Minibinder variants against a bacterial GNAT superfamily N-acetyltransferase

The target was a GNAT superfamily N-acetyltransferase from Bacteria.

Target sequence: MVFFREAEADDFVDVMRLYRQLQPGDPVLSDGSDVAAFARILESPGLQLFVLEADGAVVATAYLNVIPNLTRSASPYGVIENVVVEESLRGAGLGRRVMAGALRAAWDSGCYKVMLMTGSRDPATHAFYRACGFSPDAKTAYLARP

Starting binder sequence: MKLTDEEIVALAKRMVKVIKSDPGADDEDRRFLFEIGDGDDIVPIRFEVKNAGLDNLVALIRERLAEANA

This is the structural model for those sequences.
Amino acid sequence: MVFFREAEADDFVDVMRLYRQLQPGDPVLSDGSDVAAFARILESPGLQLFVLEADGAVVATAYLNVIPNLTRSASPYGVIENVVVEESLRGAGLGRRVMAGALRAAWDSGCYKVMLMTGSRDPATHAFYRACGFSPDAKTAYLARP
Amino acid sequence: MKLTDEEIVALAKRMVKVIKSDPGADDEDRRFLFEIGDGDDIVPIRFEVKNAGLDNLVALIRERLAEANA
């Protein structure tokens, strides 16, 4: 049975296991800043970290940020980051499943749009986002770095 | 989709655990979305914190499953 829900405190290790698959080059942090950031996400209603459980195992995650907004009749907007499926389970529709849940949560929150960005050039990644209902032609992204 | 009474209670208990882990749940109007199932058999469970008692969630899950099976 598949169960879509927000993450809870005991999910930290499993979420970080999935994130290491997404960003294998990230350093292991020894100062507890990742634990603190996870706790801050769980404390914040607009920061909705979703997981899928399959047979009690966390197998996918997506991170929705619902951002208050003063235009569009004070409707919030959403940003999705950090979408990842357990590597051995990819190709079985779990990514579309977790994204569909995150989008429904965004619409339930009154978001007038949801955005994401990808630096990936992989055609499979782009096909995945299009299958989830995202359009690559809607806006131009500008990125600044420190 | 059909769940046993034991499965329904176990799901409700896990929903309560998620809510108790969220200190932002001090806002009784804070909403949660949970979903059970996959593919064409997704059953959404929506509620506000003020209605998140275990007995209420068990009843809500039963109601949503009955609606999905109708």

Nothing was measured in a lab: every structure and every effect described here was a computed prediction.

Round 1 changed binder Arg14 to Asp and Arg46 to His. Arg14, in the first helix, had rested on target Phe3 and formed a salt bridge with Glu53, while Arg46, in the second strand, had paired with target Asp108. Relative to the starting design, the variant was predicted to bind far worse. It could not be placed reliably on the target, but losing two positive charges that faced acidic residues was a plausible cause.

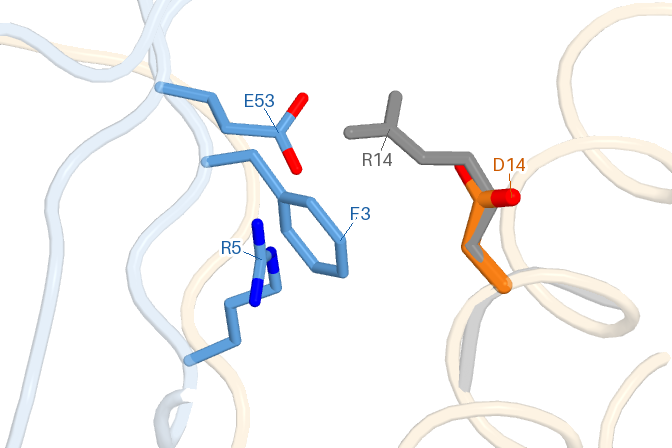
Binder Arg14 to Asp, overlaid on the earlier pose, with the old side chain gray, the new one orange and target Phe3, Arg5 and Glu53 blue. Throughout, dashed lines are the polar contacts of just the one model drawn; only those that persist from model to model count as bonds in the text.

Round 2 changed binder Val18 to Thr and Glu28 to Pro. Val18, in the first helix, had touched target Glu6, and loop residue Glu28 had no lasting contact. Against the target, this form performed better in prediction than the start and became the current lead. Thr18 lay against target Glu8 and hydrogen-bonded to it, while Pro28 made no stable contact. A small hydroxyl probably suited this polar patch, although proline might also have helped by stiffening the loop.

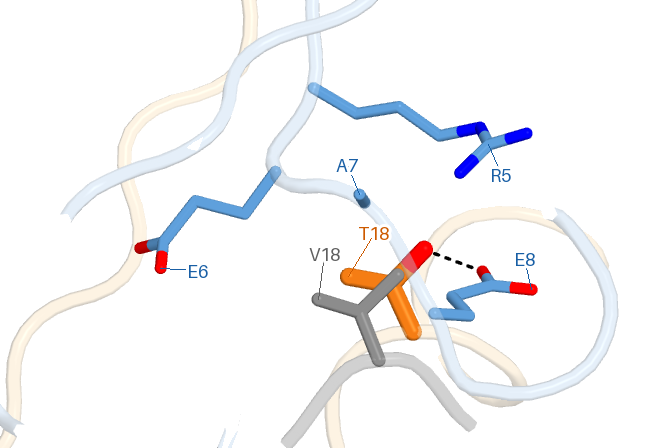
Binder Val18 to Thr, with target Arg5, Glu6, Ala7 and Glu8.

Round 3 changed binder Asp40 to Leu and Arg46 to Phe. Loop residue Asp40 had grazed target Arg97, and Arg46 had bridged to target Asp108. The pair seemed to hurt predicted binding severely and was dropped. No dependable pose emerged, though hydrophobic side chains were presumably poor partners for these charged residues.

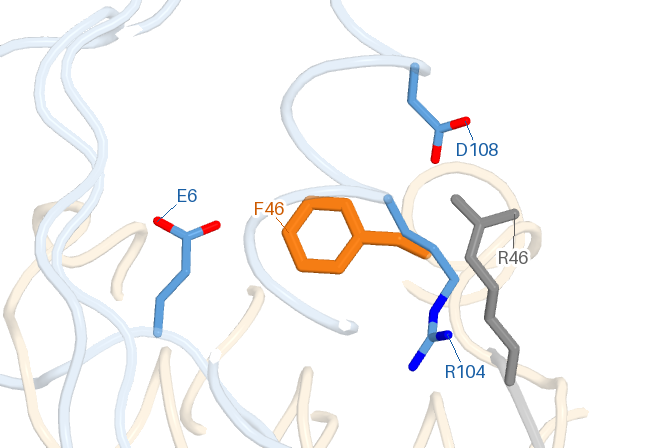
Binder Arg46 to Phe, overlaid on the earlier pose, with target Glu6, Arg104 and Asp108.

Round 4 changed binder Arg30 to Glu and Asp41 to Gly. Arg30, in a loop, had formed a salt bridge with target Glu6, while Asp41, in the second strand, had no regular partner. Relative to the current lead, the variant was expected to bind worse. Glu30 lost hold of the target, and the Gly41 backbone hydrogen-bonded to target Arg97. The missing bridge, or a more flexible strand, may have outweighed that bond.

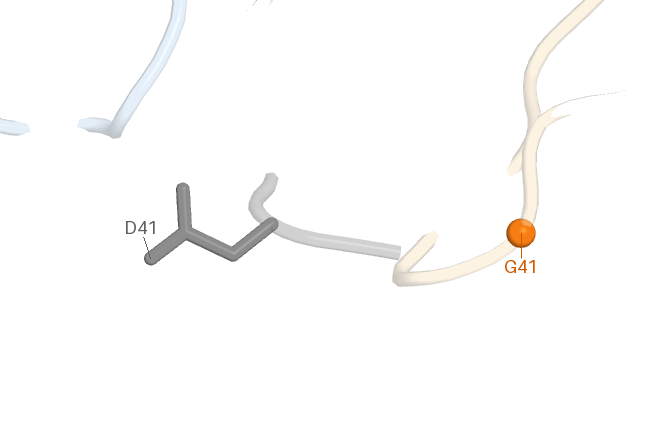
Binder Asp41 to Gly, with the old binder overlaid on the new pose.

Round 5 changed binder Asp38 to Glu and Arg46 to Glu. The backbone of Asp38, in the first strand, had hydrogen-bonded to target Arg97, and Arg46 had paired with target Asp108. This form performed far worse than the current lead in the prediction. Glu38 leaned on target Val2 instead, and Glu46 put a negative charge beside target Asp108, probably turning attraction into repulsion.

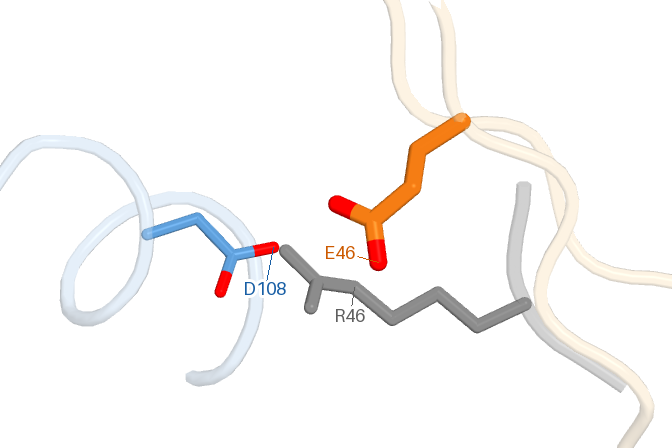
Binder Arg46 to Glu and target Asp108, with the old binder overlaid on the new pose.

Round 6 changed binder Arg30 to Ile and Asp41 to Trp. Of the two, only Arg30 had held a steady partner, target Glu6. The replacements seemed to hurt modelled binding. Ile30 made no lasting contact, and Trp41 bonded to target Arg97 through its backbone, as glycine had. Similar results with such different residues at position 41 pointed toward the lost salt bridge as the shared cost.

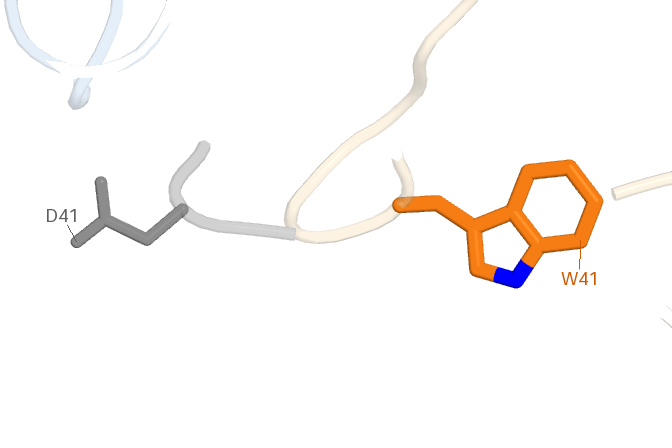
Binder Asp41 to Trp, with the old binder overlaid on the new pose.

Round 7 changed binder Thr18 to Tyr and Ser21 to Val, both in the first helix. Thr18 had hydrogen-bonded to target Glu8, which Ser21 only brushed. Relative to the current lead, predicted binding was far worse. The variant had no trustworthy placement, so crowding by the large tyrosine ring remained only a guess.

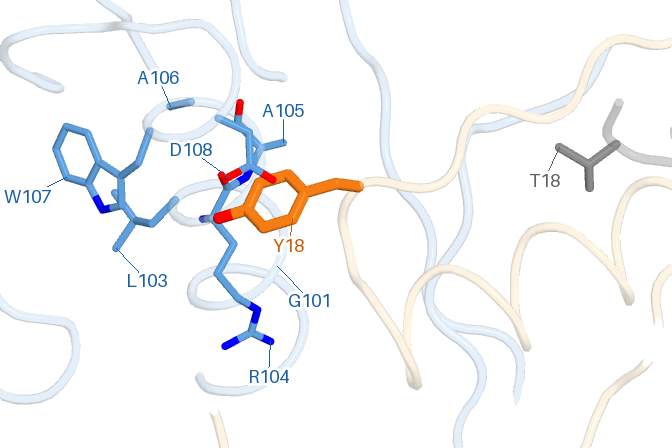
Binder Thr18 to Tyr, overlaid on the earlier pose, with target residues including Arg104, Ala105 and Asp108.

Round 8 changed binder Asp26 to Thr and Gly39 to Asp, both in loops. Asp26 had no stable contact, and Gly39 had skimmed target Val2, Ala92 and Arg97. In prediction this form performed on a par with the current lead, which was retained. Thr26 found no partner, and Asp39 only grazed the same residues plus target Met1, suggesting that both sites were peripheral.

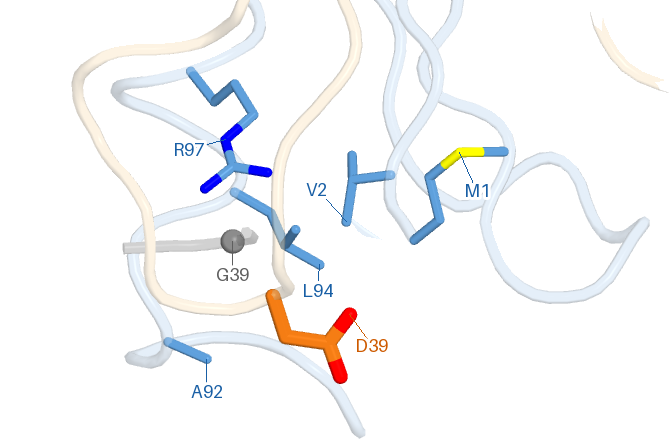
Binder Gly39 to Asp, with target Met1, Val2, Ala92, Leu94 and Arg97.

Round 9 changed binder Lys17 to Arg and Arg46 to Asn. Lys17, in the first helix, had formed salt bridges with target Glu8 and Asp10, as Arg46 had with target Asp108. The pair appeared to hurt computed binding. Those bridges disappeared, leaving Arg17 faintly touching target Glu8 and Asn46 just reaching target Asp108. Keeping the charge at position 17 was apparently not enough to keep its pairing, though either replacement could have caused the decline.

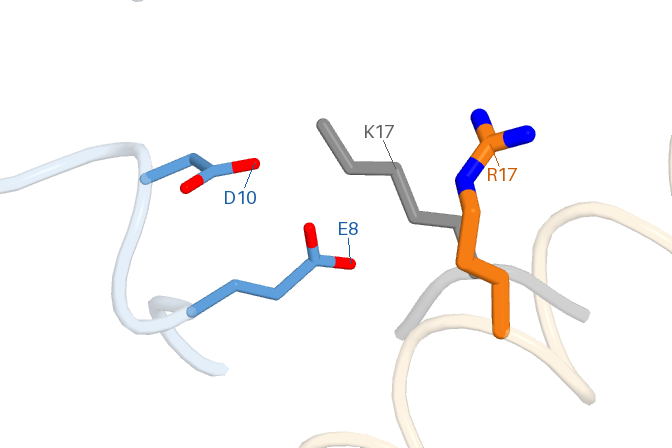
Binder Lys17 to Arg, with target Glu8 and Asp10.

Round 10 changed binder Phe34 to Trp and Gly37 to Tyr, both in the first strand. Phe34 had lain against target Phe3 and Arg5, and Gly37 had shared a backbone hydrogen bond with target Val2. Relative to the current lead, the variant was predicted to bind worse. Those contacts survived, and Tyr37 also reached target Arg97 and Arg104. However, binder Met15 and Thr18 lost their packing against target Phe3 and Glu8, respectively, so the added bulk may have disturbed the helix's fit.

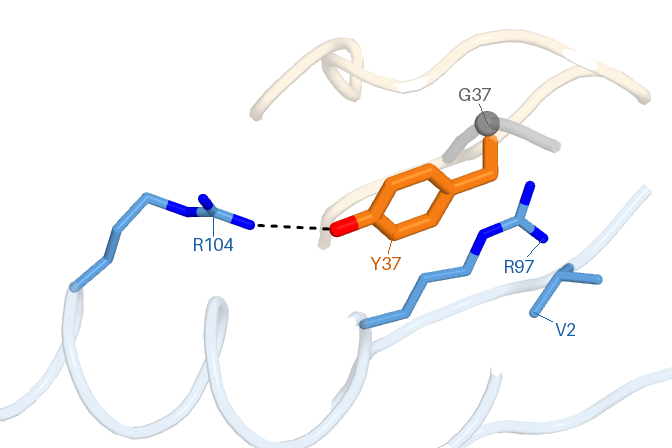
Binder Gly37 to Tyr, with target Val2, Arg97 and Arg104.

Round 11 changed binder Arg14 to His and Arg30 to Lys. In the current lead, Arg14 touched target Phe3 and Arg5 and bridged to Glu8 and Glu53, while Arg30 bridged to target Glu6. The modelled form performed far worse than that lead. His14 stayed on target Phe3 and hydrogen-bonded to Arg5 but made no salt bridge, and Lys30 scarcely met target Glu6. Arginine's reach and broad charged tip probably mattered at one or both sites.

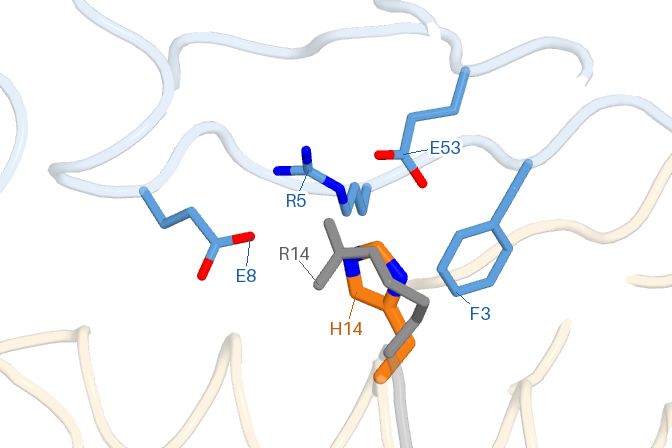
Binder Arg14 to His, with target Phe3, Arg5, Glu8 and Glu53.

Round 12 changed binder Glu35 to Phe and Gly37 to Trp. These first-strand residues had paired with the backbones of target Phe4 and Val2, and Glu35 had also bridged to target Arg104. The replacements seemed to hurt predicted binding. Both rings found broad contact, but that bridge and the backbone bond to Val2 were lost. The binder shifted, and its Met15 and Lys17 lost contacts with target Phe3 and Glu8, again suggesting too much bulk on the strand.

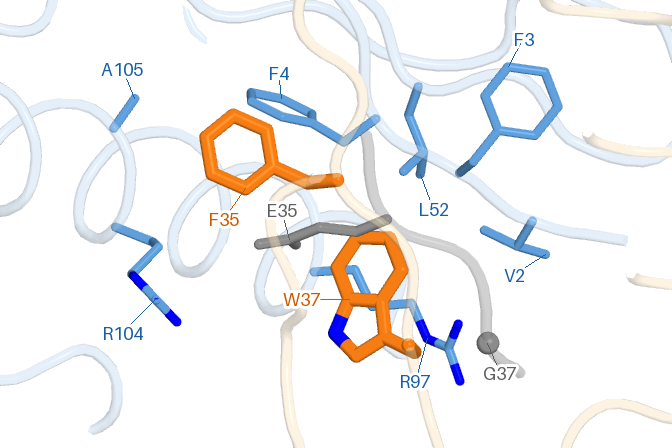
Binder Glu35 to Phe and Gly37 to Trp, with target residues including Val2, Phe4, Arg97 and Arg104.

Round 13 changed binder Leu33 to Gln and Gly37 to Ala. Leu33, in the first strand, had nestled against target Phe4 and Ala105, and Gly37 had bonded to the backbone of target Val2. Relative to the current lead, the variant was expected to bind better, and both replacements were carried forward. Gln33 made only glancing contacts, whereas Ala37 kept the backbone bond and also touched target Arg97. Its methyl group plausibly filled a space too small for rings, although its effect was not isolated.

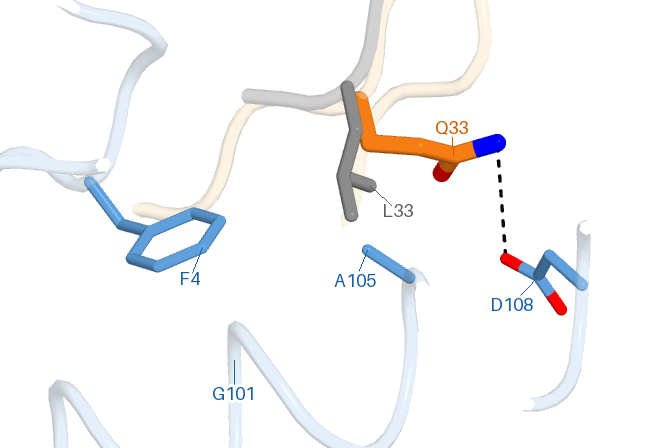
Binder Leu33 to Gln, with target Phe4, Gly101, Ala105 and Asp108.

Round 14 changed binder Gln33 back to Leu and Phe47 to Val. Gln33 had brushed target Phe4, Arg5 and Asp108, and Phe47, in the second strand, had no steady contact. This form performed better in prediction than the current lead and took its place. Leu33 settled against target Phe4, Arg104 and Ala105, probably suiting that largely nonpolar surface better than glutamine. Val47 stayed off the interface, so contacts could not explain any part it played.

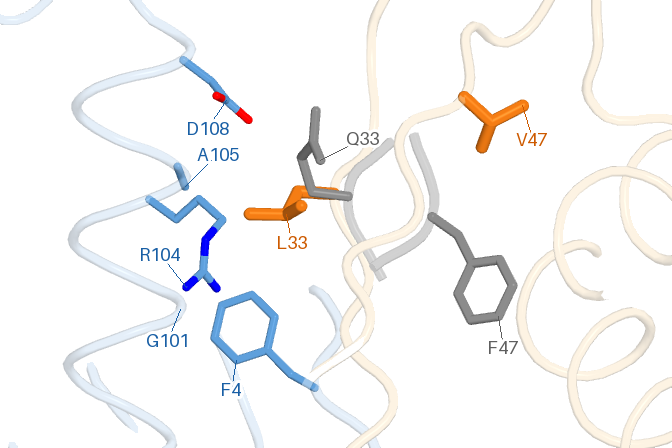
Binder Gln33 to Leu and Phe47 to Val, with target residues including Phe4, Arg104 and Ala105.

Round 15 changed binder Leu11 to Val and Phe34 to Leu. Leu11, in the first helix, had touched target Met1 and Phe3, and Phe34 had covered target Phe3 and Arg5. The pair seemed to hurt computed binding and was not kept. Val11 retained only target Met1, and Leu34 only target Phe3. The smaller side chains likely left this hydrophobic cluster underfilled.

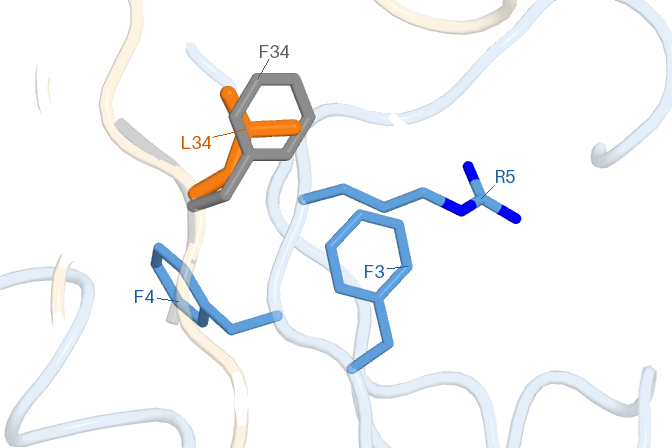
Binder Phe34 to Leu, with target Phe3, Phe4 and Arg5.

Round 16 changed binder Arg30 to Thr and Arg46 to Ser. The arginines had bridged to target Glu6 and Asp108, respectively. Relative to the current lead, the variant was predicted to bind far worse. Neither new residue held a contact, presumably because short, neutral side chains could not replace either salt bridge.

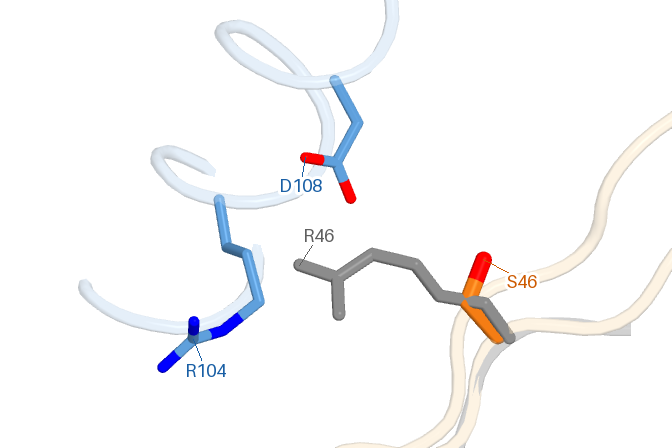
Binder Arg46 to Ser, with target Arg104 and Asp108.

The best design overall came from round 14 and was predicted to bind far better than the start, with a confidently modelled interface. It carried Val18 to Thr, Glu28 to Pro, Gly37 to Ala and Phe47 to Val.

Final binder sequence: MKLTDEEIVALAKRMVKTIKSDPGADDPDRRFLFEIADGDDIVPIRVEVKNAGLDNLVALIRERLAEANA

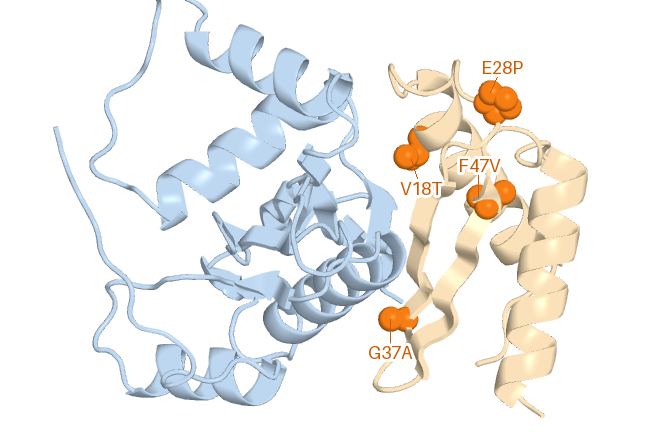
The final complex, with the target pale blue, the binder pale orange and side chains that differ from the start as orange spheres.

Overall, the predictions favored a binder strand paired through positions 35 and 37 with the backbones of target Phe4 and Val2, with Glu35 facing target Arg104 and a small residue such as alanine at 37. They favored hydrophobic cover from binder Leu11, Met15 and Phe34 around target Phe3, and from Leu33 against target Phe4 and Ala105. At the target's acidic residues, the preferred binder partners were Arg14 for Glu8 and Glu53, Lys17 for Glu8 and Asp10, Thr18 for Glu8, Arg30 for Glu6 and Arg46 for Asp108. Because replacements came in pairs, these individual roles remained inferences. The predictions argued against replacing those basic residues, even with others of like charge, shrinking the cluster around target Phe3, or placing large rings at binder positions 18 and 37.